User: The target is transcription antitermination protein NusB, from Aquificota.
Target sequence: MRYRKGARDTAFLVLYRWDLRGENPGELFKEVVEEKNIKNKDAYEYAKKLVDTAVRHIEEIDSIIEKHLKGWSIDRLGYVERNALRLGVAELIFLKSKEPGRVFIDIVDLVKKYADEKAGKFVNGVLSAIYKAYITSSKEEKPSLKSE
Starting design: QSIVEITIDEALLEFEEIPIKSDYDVNAARGALLELVIYYYFPQLYEGYEEEDDEDDDEEYPEVDEEEFIEKINLHEELFKLVLKEYRERKAAQ
Every structure and every binding change discussed here is a computer model's estimate from predicted interfaces, not a measurement. Take the variant D23E/D25V/E35R/E59R, with three swaps on helix 2 and E59R in the loop before helix 3. How does it compare with the start?

Expert: It underperforms the start in silico by a wide margin, and the start remains the running best. There, D25, E35 and E59 form salt bridges with the target's K118, K112 and R2, while D23 only grazes K70. The variant gets no clear predicted placement, so its new contacts can't be read. A likely factor is charge: valine can't pair with a lysine, and arginine repels one.

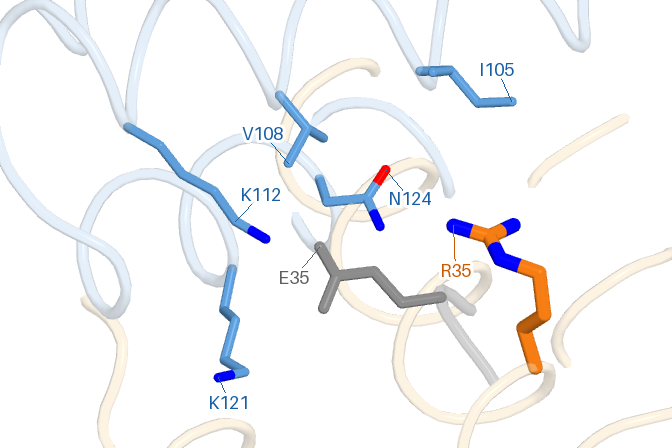
E35R laid onto the earlier design's pose, near target residues I105, V108, K112, K121 and N124; old side chain gray, new one orange, target residues blue. Here and below, any dashes link polar atoms that lie close in one sampled model; the discussion ignores those that don't recur across predictions.

User: What about A32D/L34H/E35M on helix 2, with D53E in the loop?

Expert: Predicted binding is much weaker, so the start stays. Two swaps gain contacts: D32 adds a salt bridge to its packing on the target's K121, and E53 pairs with R2. H34 still touches F104 and N124, adding S128 and a hydrogen bond to N124. But M35 rests on V108 and gives up the salt bridge with K112, which an uncharged side chain can't make. Elsewhere, E66 loses its salt bridge with K98, and I73 its packing on Y131 and I135. The new contacts evidently don't make up for this.

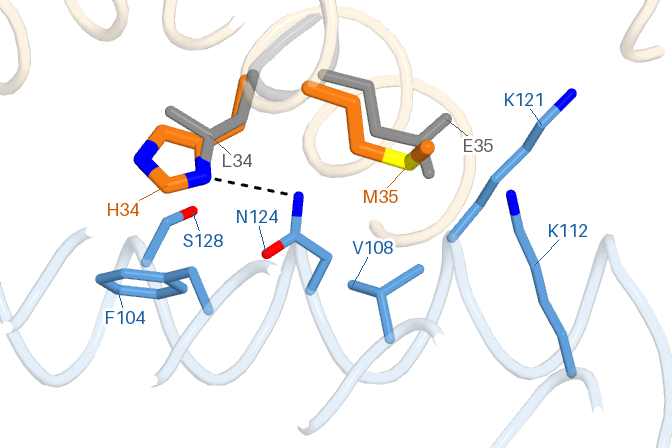
L34H and E35M beside target residues F104, V108, K112, K121, N124 and S128.

User: Now L34I on helix 2, L45K and E60N in the loop, and I70V on helix 3.

Expert: This variant falls far behind the running best. L45 packs on the target's G101, R102 and I105, and its backbone hydrogen-bonds to R102; K45 keeps only a faint touch on R102. Lysine is probably a poor fit there, being charged like R102. I34 trades F104 for S128, V70 still packs on I135, and E60 had only brushed M1. Y46 and Y49 also lose their packing on I105.

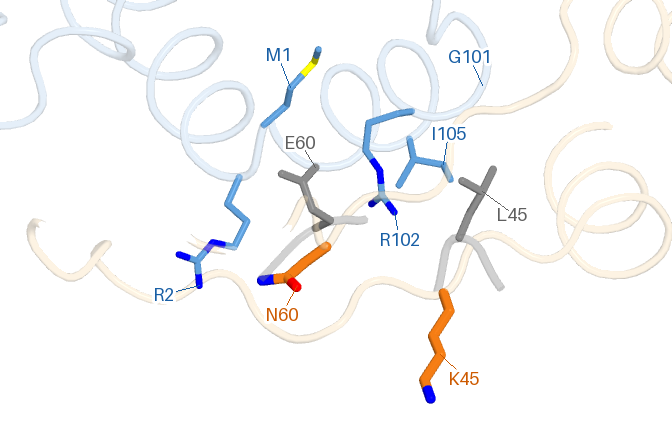
L45K and E60N beside target residues M1, R2, G101, R102 and I105.

User: And A32V/Y49L/E55D/F69H, which touches helix 2, the loop and helix 3?

Expert: It does much worse in the predictions, and the model finds no dependable placement for it. In the running best, A32 packs on the target's K121, and E55 on N40. Y49 packs on K5, I105 and D109 and hydrogen-bonds to D106 and to the backbone of I105. F69 sits against P100, G101, F104 and Y131. Leucine can't form Y49's hydrogen bonds, which may contribute, but four swaps came together and none can be singled out.

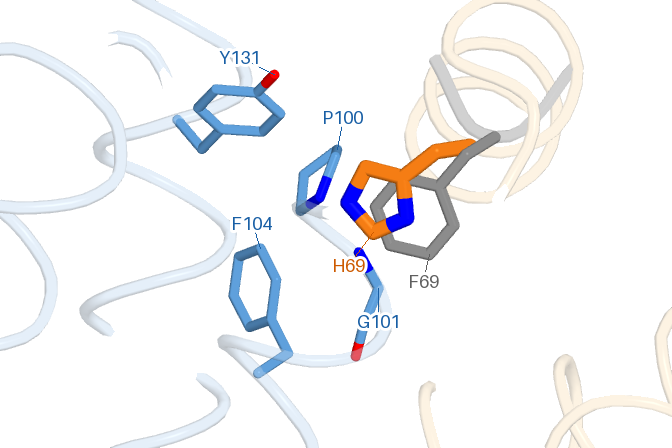
F69H beside target residues P100, G101, F104 and Y131.

User: Try R30K on helix 2, E59K and E60R in the loop, and F69M on helix 3.

Expert: The variant drops well below the running best. R30 had packed on the target's G125; K30 instead lies near K70. K59 now faces R2, where E59 had made a salt bridge. Both are pairings of like charges, a plausible cause of the loss. M69 keeps G101 and F104 but loses P100 and Y131, while R60, like E60, barely reaches M1. Y49 gains a hydrogen bond to D109, yet E66 loses its salt bridge with K98.

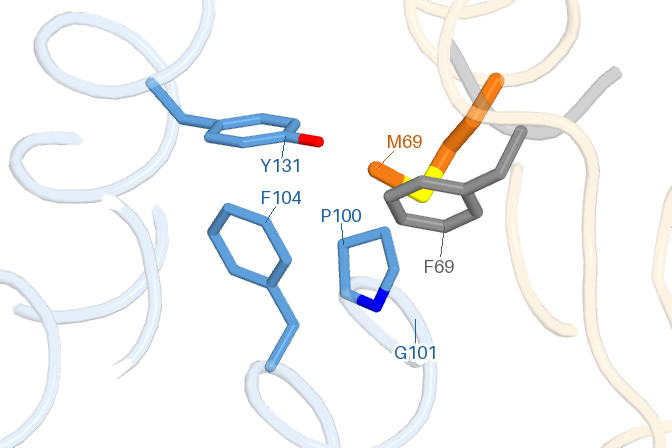
F69M beside target residues P100, G101, F104 and Y131.

User: Next, I18T on helix 1, D57N in the loop, and E66D/F69G on helix 3.

Expert: Predicted binding is far weaker, again without a trustworthy placement. The swaps alter I18's packing on the target's K121, D57's on R2, E66's salt bridge with K98 and packing on P100, and F69's contacts with P100, G101, F104 and Y131. Glycine has no side chain to replace phenylalanine's broad ring, so lost packing is a reasonable suspect, though not an isolated one.

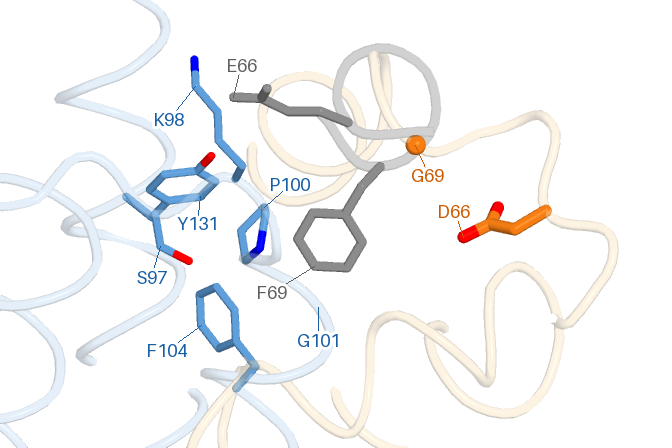
E66D and F69G laid onto the earlier design's pose, near target residues S97, K98, P100, G101, F104 and Y131.

User: How about Y24F on helix 2, E59K and Y61I in the loop, and I73T on helix 3?

Expert: It trails the running best by a large gap, and its position on the target is unresolved. Y24 packs on the target's K118 and F122, Y61 on M1, R2 and R102, and I73 on Y131, K132 and I135. E59 pairs with R2, and lysine there would set two positive charges against each other. That may hurt, but the other three swaps could matter too.

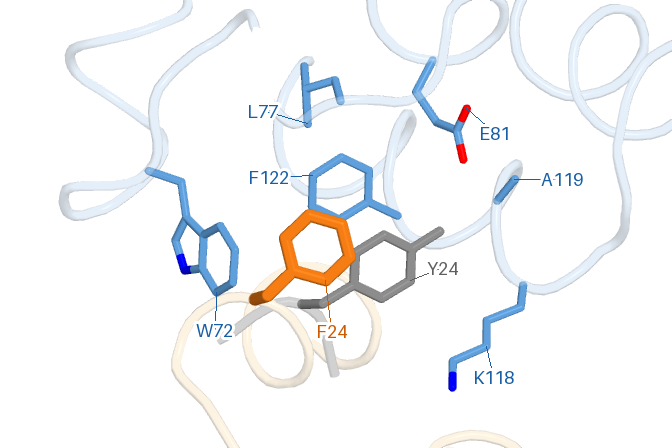
Y24F beside target residues W72, L77, E81, K118, A119 and F122.

User: Then V4E near the start of the chain, with K72A/N74F/E77D on helix 3?

Expert: This one outperforms the running best in silico and replaces it, so all four swaps carry forward. N74 had packed on and hydrogen-bonded to the target's K132; F74 packs on K132 and I135. D77 keeps E77's packing on K132 and adds a salt bridge. The larger nonpolar surface of F74 probably helps, though the gain belongs to the set. Positions 4 and 72 touch nothing steadily before or after. There are costs: L45 loses R102, F69 and I73 lose Y131, and the binder's K81 now sits near K132, a like charge.

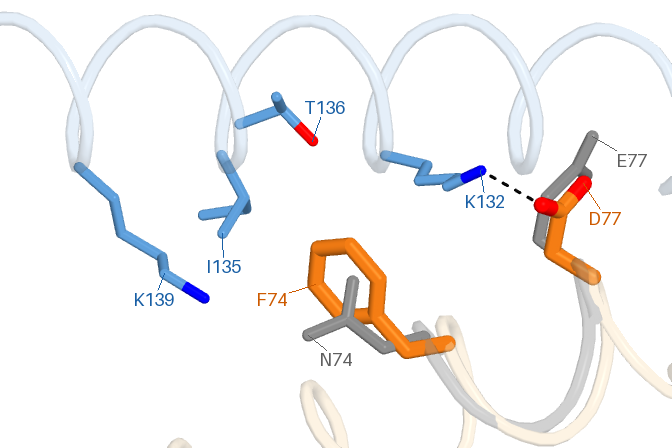
N74F and E77D beside target residues K132, I135, T136 and K139.

User: On that new background, what does N27A on helix 2 do, along with F42M/E50D/E55H in the loop?

Expert: Predicted binding is stronger, so this becomes the running best with all four swaps kept. Positions 42, 50 and 55 make no steady contact before or after. N27 packs on the target's F122 and V126; A27 keeps only F122. Meanwhile R30 gains hydrogen bonds to S128 and the backbone of G125, plus packing on A129. Nonpolar alanine may suit F122 better than polar asparagine, but the contacts don't show why R30 improves.

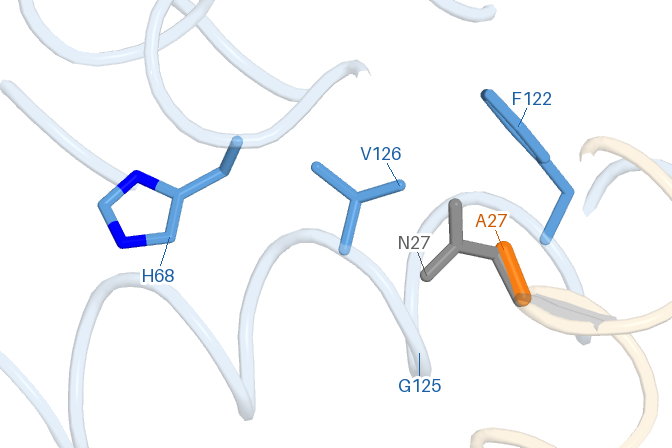
N27A beside target residues H68, F122, G125 and V126.

User: Consider Y24M/L34T on helix 2, D54S in the loop and F69Y on helix 3.

Expert: The variant is far worse than the running best, and the model can't place it reliably. Y24 now hydrogen-bonds to the target's E81 as well as packing on K118 and F122. L34 packs on F104 and N124, and F69 on P100, G101, F104 and Y131; D54 has no steady contact. Methionine can't replace tyrosine's hydrogen bond, one possible factor among several.

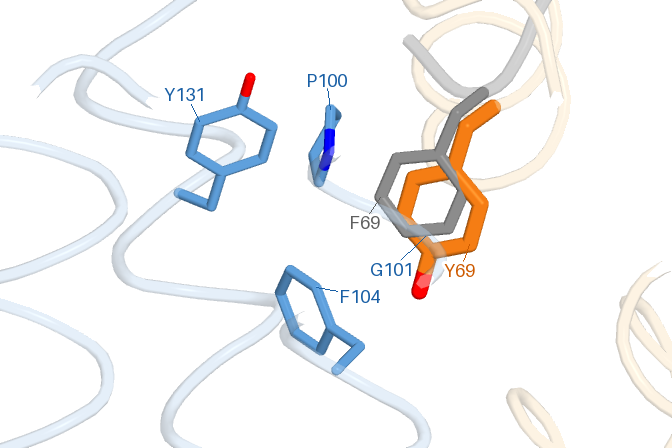
F69Y beside target residues P100, G101, F104 and Y131.

User: What happens with R30H on helix 2, E51M and D56E in the loop, and E66R on helix 3?

Expert: It underperforms badly. H30 keeps the hydrogen bond to the backbone of the target's G125 but loses S128 and A129. R66 still packs on P100 but no longer on K98, perhaps because their positive charges repel. Y49 loses its hydrogen bonds to R102 and D106. A28 gains F122, and Y61 a hydrogen bond to R102, without rescuing the result. Positions 51 and 56 have little or no contact either way.

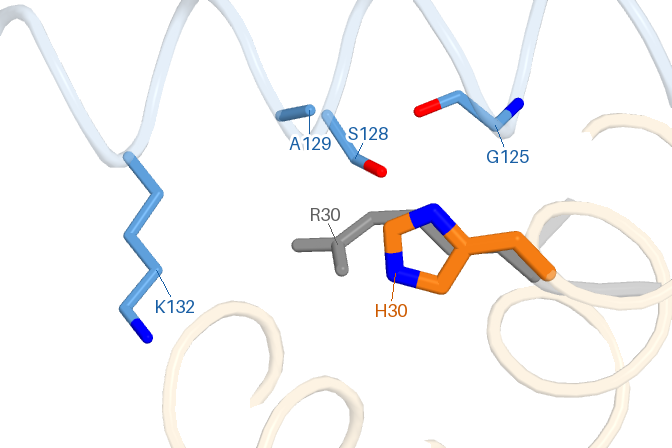
R30H beside target residues G125, S128, A129 and K132.

User: And A27L on helix 2, D50E/H55E in the loop, and H76N on helix 3?

Expert: Predicted binding is much weaker, with no well-defined placement. D50E and H55E restore the start's residues at positions without steady contacts. H76 barely meets the target's S128, leaving A27, which packs on F122, as the only swapped residue with a firm contact. Leucine is nonpolar too, so polarity doesn't explain the drop, and the contacts offer no other reason.

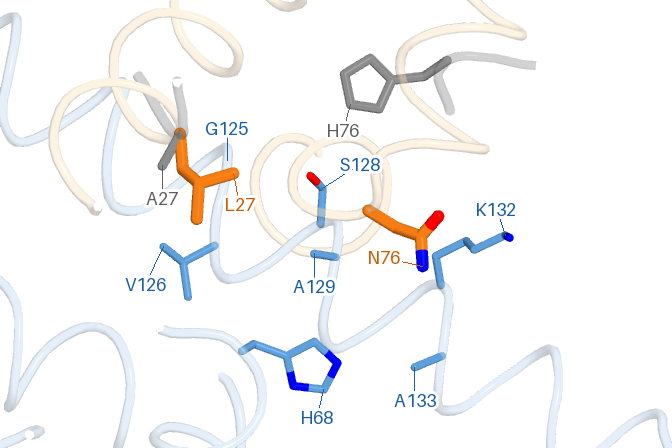
A27L and H76N laid onto the earlier design's pose, near target residues H68, G125, V126, S128, A129, K132 and A133.

User: Now D23N/A28V/L34M on helix 2, plus E52D in the loop.

Expert: This variant is plainly worse than the running best, though not drastically. N23 gains a hydrogen bond to the backbone of the target's K70, and V28 adds F122 to its packing on K118 and K121. M34 swaps F104 for S128, while position 52 stays out of contact. Against that, D25 loses its salt bridge with K118, Y24 its hydrogen bond to E81, and R30 its bond to the backbone of G125. Losing those polar links probably outweighs the gains.

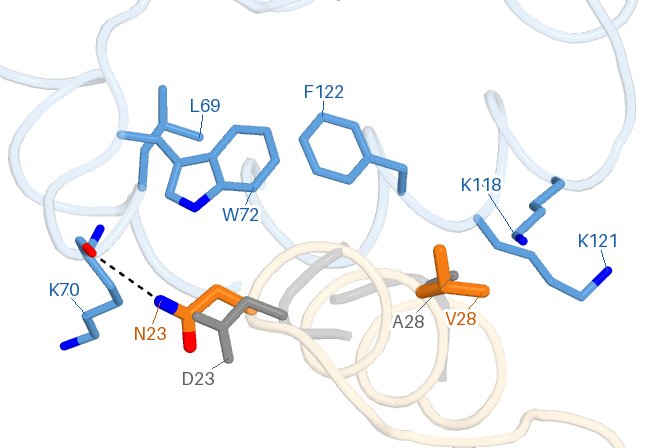
D23N and A28V beside target residues L69, K70, W72, K118, K121 and F122.

User: R30K on helix 2 comes back here, with E47K/D54R/E60V in the loop. Does it fare differently now?

Expert: It still loses to the running best, by a clear but not extreme amount. K30 packs on the target's G125 but lacks R30's hydrogen bonds to S128 and the G125 backbone, and its packing on A129. Lysine has fewer hydrogen-bonding groups than arginine, which may explain part of the loss. Y49 also loses its bonds to R102 and D106, and E59 its packing on R2. The three loop swaps leave no steady contacts of their own.

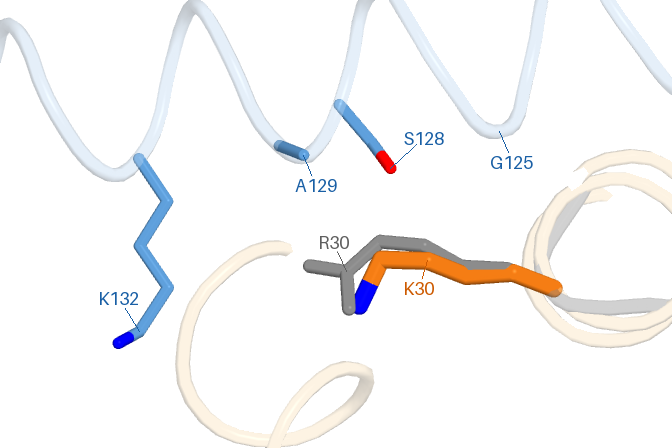
R30K beside target residues G125, S128, A129 and K132.

User: How does Y24N/D25Q on helix 2 do, with D50W and E60N in the loop?

Expert: Predicted binding is weaker, so the running best holds. N24 packs on the target's W72 and F122, giving up K118 and the hydrogen bond to E81. Q25 makes no steady contact where D25 had paired with K118; glutamine is neutral, so it can't form that salt bridge. Y49 gains D109, but R30 loses its bond to the G125 backbone. W50 and N60 find no steady partner.

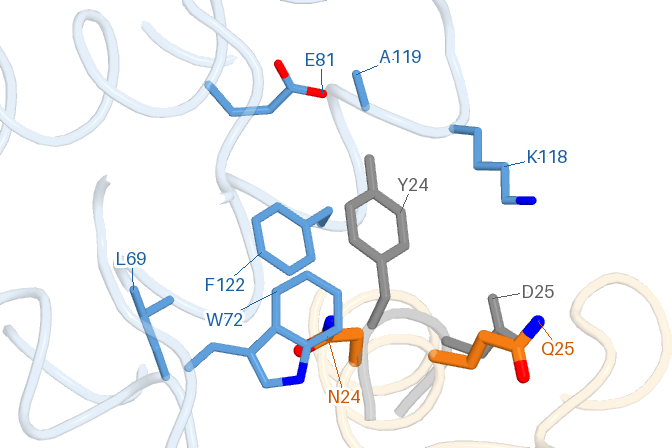
Y24N and D25Q beside target residues L69, W72, E81, K118, A119 and F122.

User: Then A27M on helix 2 with Y49N/E51Q/D54L in the loop?

Expert: This one is level with the running best, which is kept. M27 packs on the target's V126 as well as F122, so a side chain larger than alanine can be accommodated. N49 gives up Y49's contacts with K5, R102 and D106 but packs on I105 and hydrogen-bonds to D109. Those exchanges may roughly cancel. Positions 51 and 54 stay clear of the target.

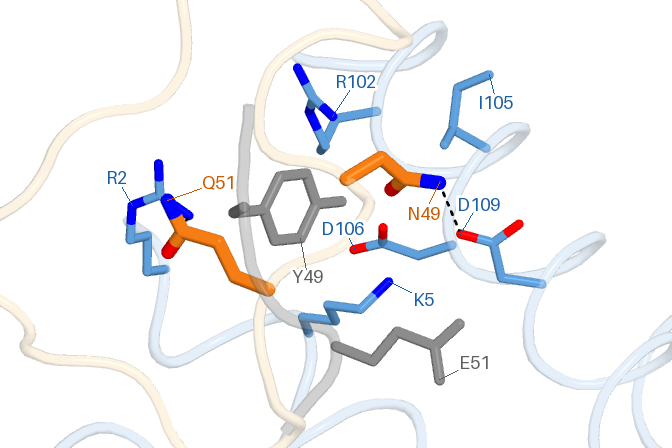
Y49N and E51Q, with the old binder laid onto the new pose, near target residues R2, K5, R102, I105, D106 and D109.

User: What about Q44D/Y46D/Y61D in the loop and I70V on helix 3?

Expert: No real change is predicted, and the running best stands. D46 loses the target's I105, D61 keeps only a faint touch on M1 after losing R2 and R102, and V70 holds I135 but not Y131. D44, like Q44, barely reaches R102. R30 and Y49 also lose hydrogen bonds. In return, the binder's D65 gains hydrogen bonds to K98 and the backbone of G101, and packs on E99, which may offset the losses.

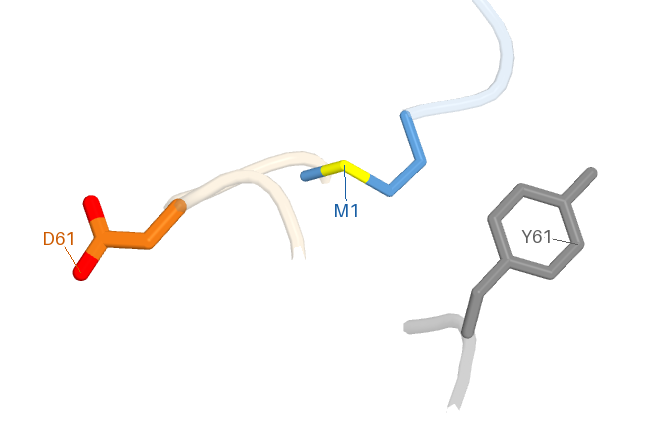
Y61D, with the old binder laid onto the new pose, near target residue M1.

User: And L34M on helix 2, P62N in the loop, and E66Q/F74V on helix 3?

Expert: It comes out about even, so nothing is carried forward. M34 again trades the target's F104 for S128. Q66 keeps E66's packing on K98 and P100, and V74 keeps K132 but loses I135 and K139. P62 had only grazed R102. R30 loses its hydrogen bonds to S128 and the G125 backbone, and the contacts don't explain why that costs nothing here.

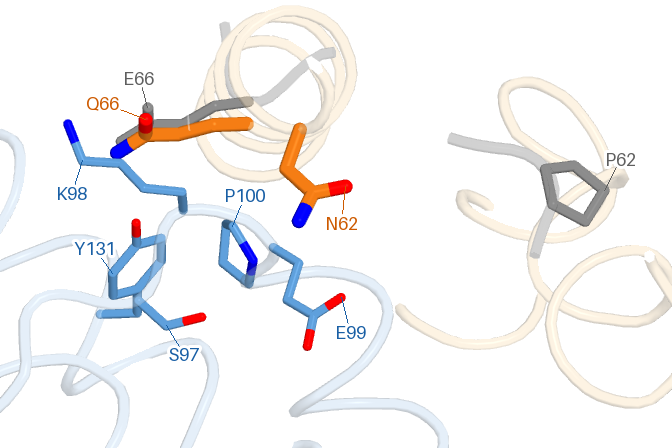
P62N and E66Q beside target residues S97, K98, E99, P100 and Y131.

User: Which design is the overall best?

Expert: It is the one combining V4E/K72A/N74F/E77D with N27A/F42M/E50D/E55H, and it outperforms the start in silico.
Final design: QSIEEITIDEALLEFEEIPIKSDYDVAAARGALLELVIYYYMPQLYEGYDEEDDHDDDEEYPEVDEEEFIEAIFLHDELFKLVLKEYRERKAAQ

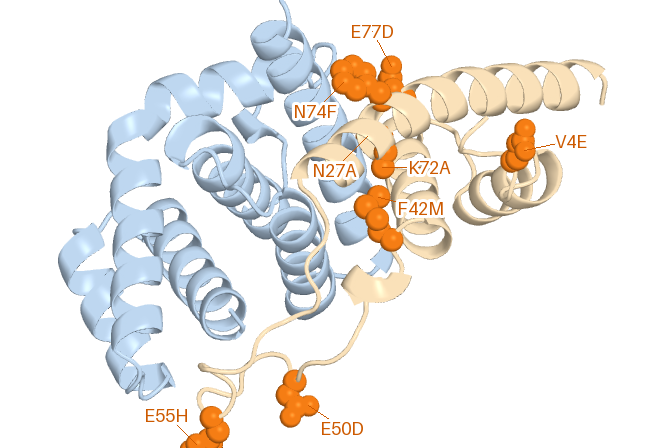
The whole final complex, with the target pale blue, the binder pale orange, and the side chains that differ from the start shown as orange spheres.

User: What does this target want from a binder?

Expert: The predictions favor acids facing its basic residues: D25 toward K118, E35 toward K112, E59 toward R2 and D77 toward K132. Every variant that replaced D25, E35 or E59 lost ground, though always alongside other swaps. Avoid lysine or arginine at those places. At position 66, E and Q are compatible with K98 and P100, while arginine appeared in a much weaker variant.

They also favor a nonpolar patch on helix 3. F69 should stay phenylalanine, since M, H, G and Y all came in far weaker variants, none testing it alone. I70 and I73 extend that patch over Y131 and I135. F74 joined in an improving set, yet valine there came out level in another.

On helix 2, keep Y24 for E81, K118 and F122, and R30 for G125, S128 and A129; lysine and histidine at 30 both came with losses. L34 is best left nonpolar: methionine appeared once in a level variant and once in a weaker one, but isoleucine came with a large loss, so being nonpolar isn't sufficient. Position 27 accepts alanine and, in one set, methionine; the leucine result remains unexplained.

In the loop, L45 suits G101, R102 and I105, and lysine there looks unwise. Y49 and Y61 are less clear-cut: each came with a large loss in one variant and no change in another. Swaps at positions without steady contacts teach little here, because none was tested alone.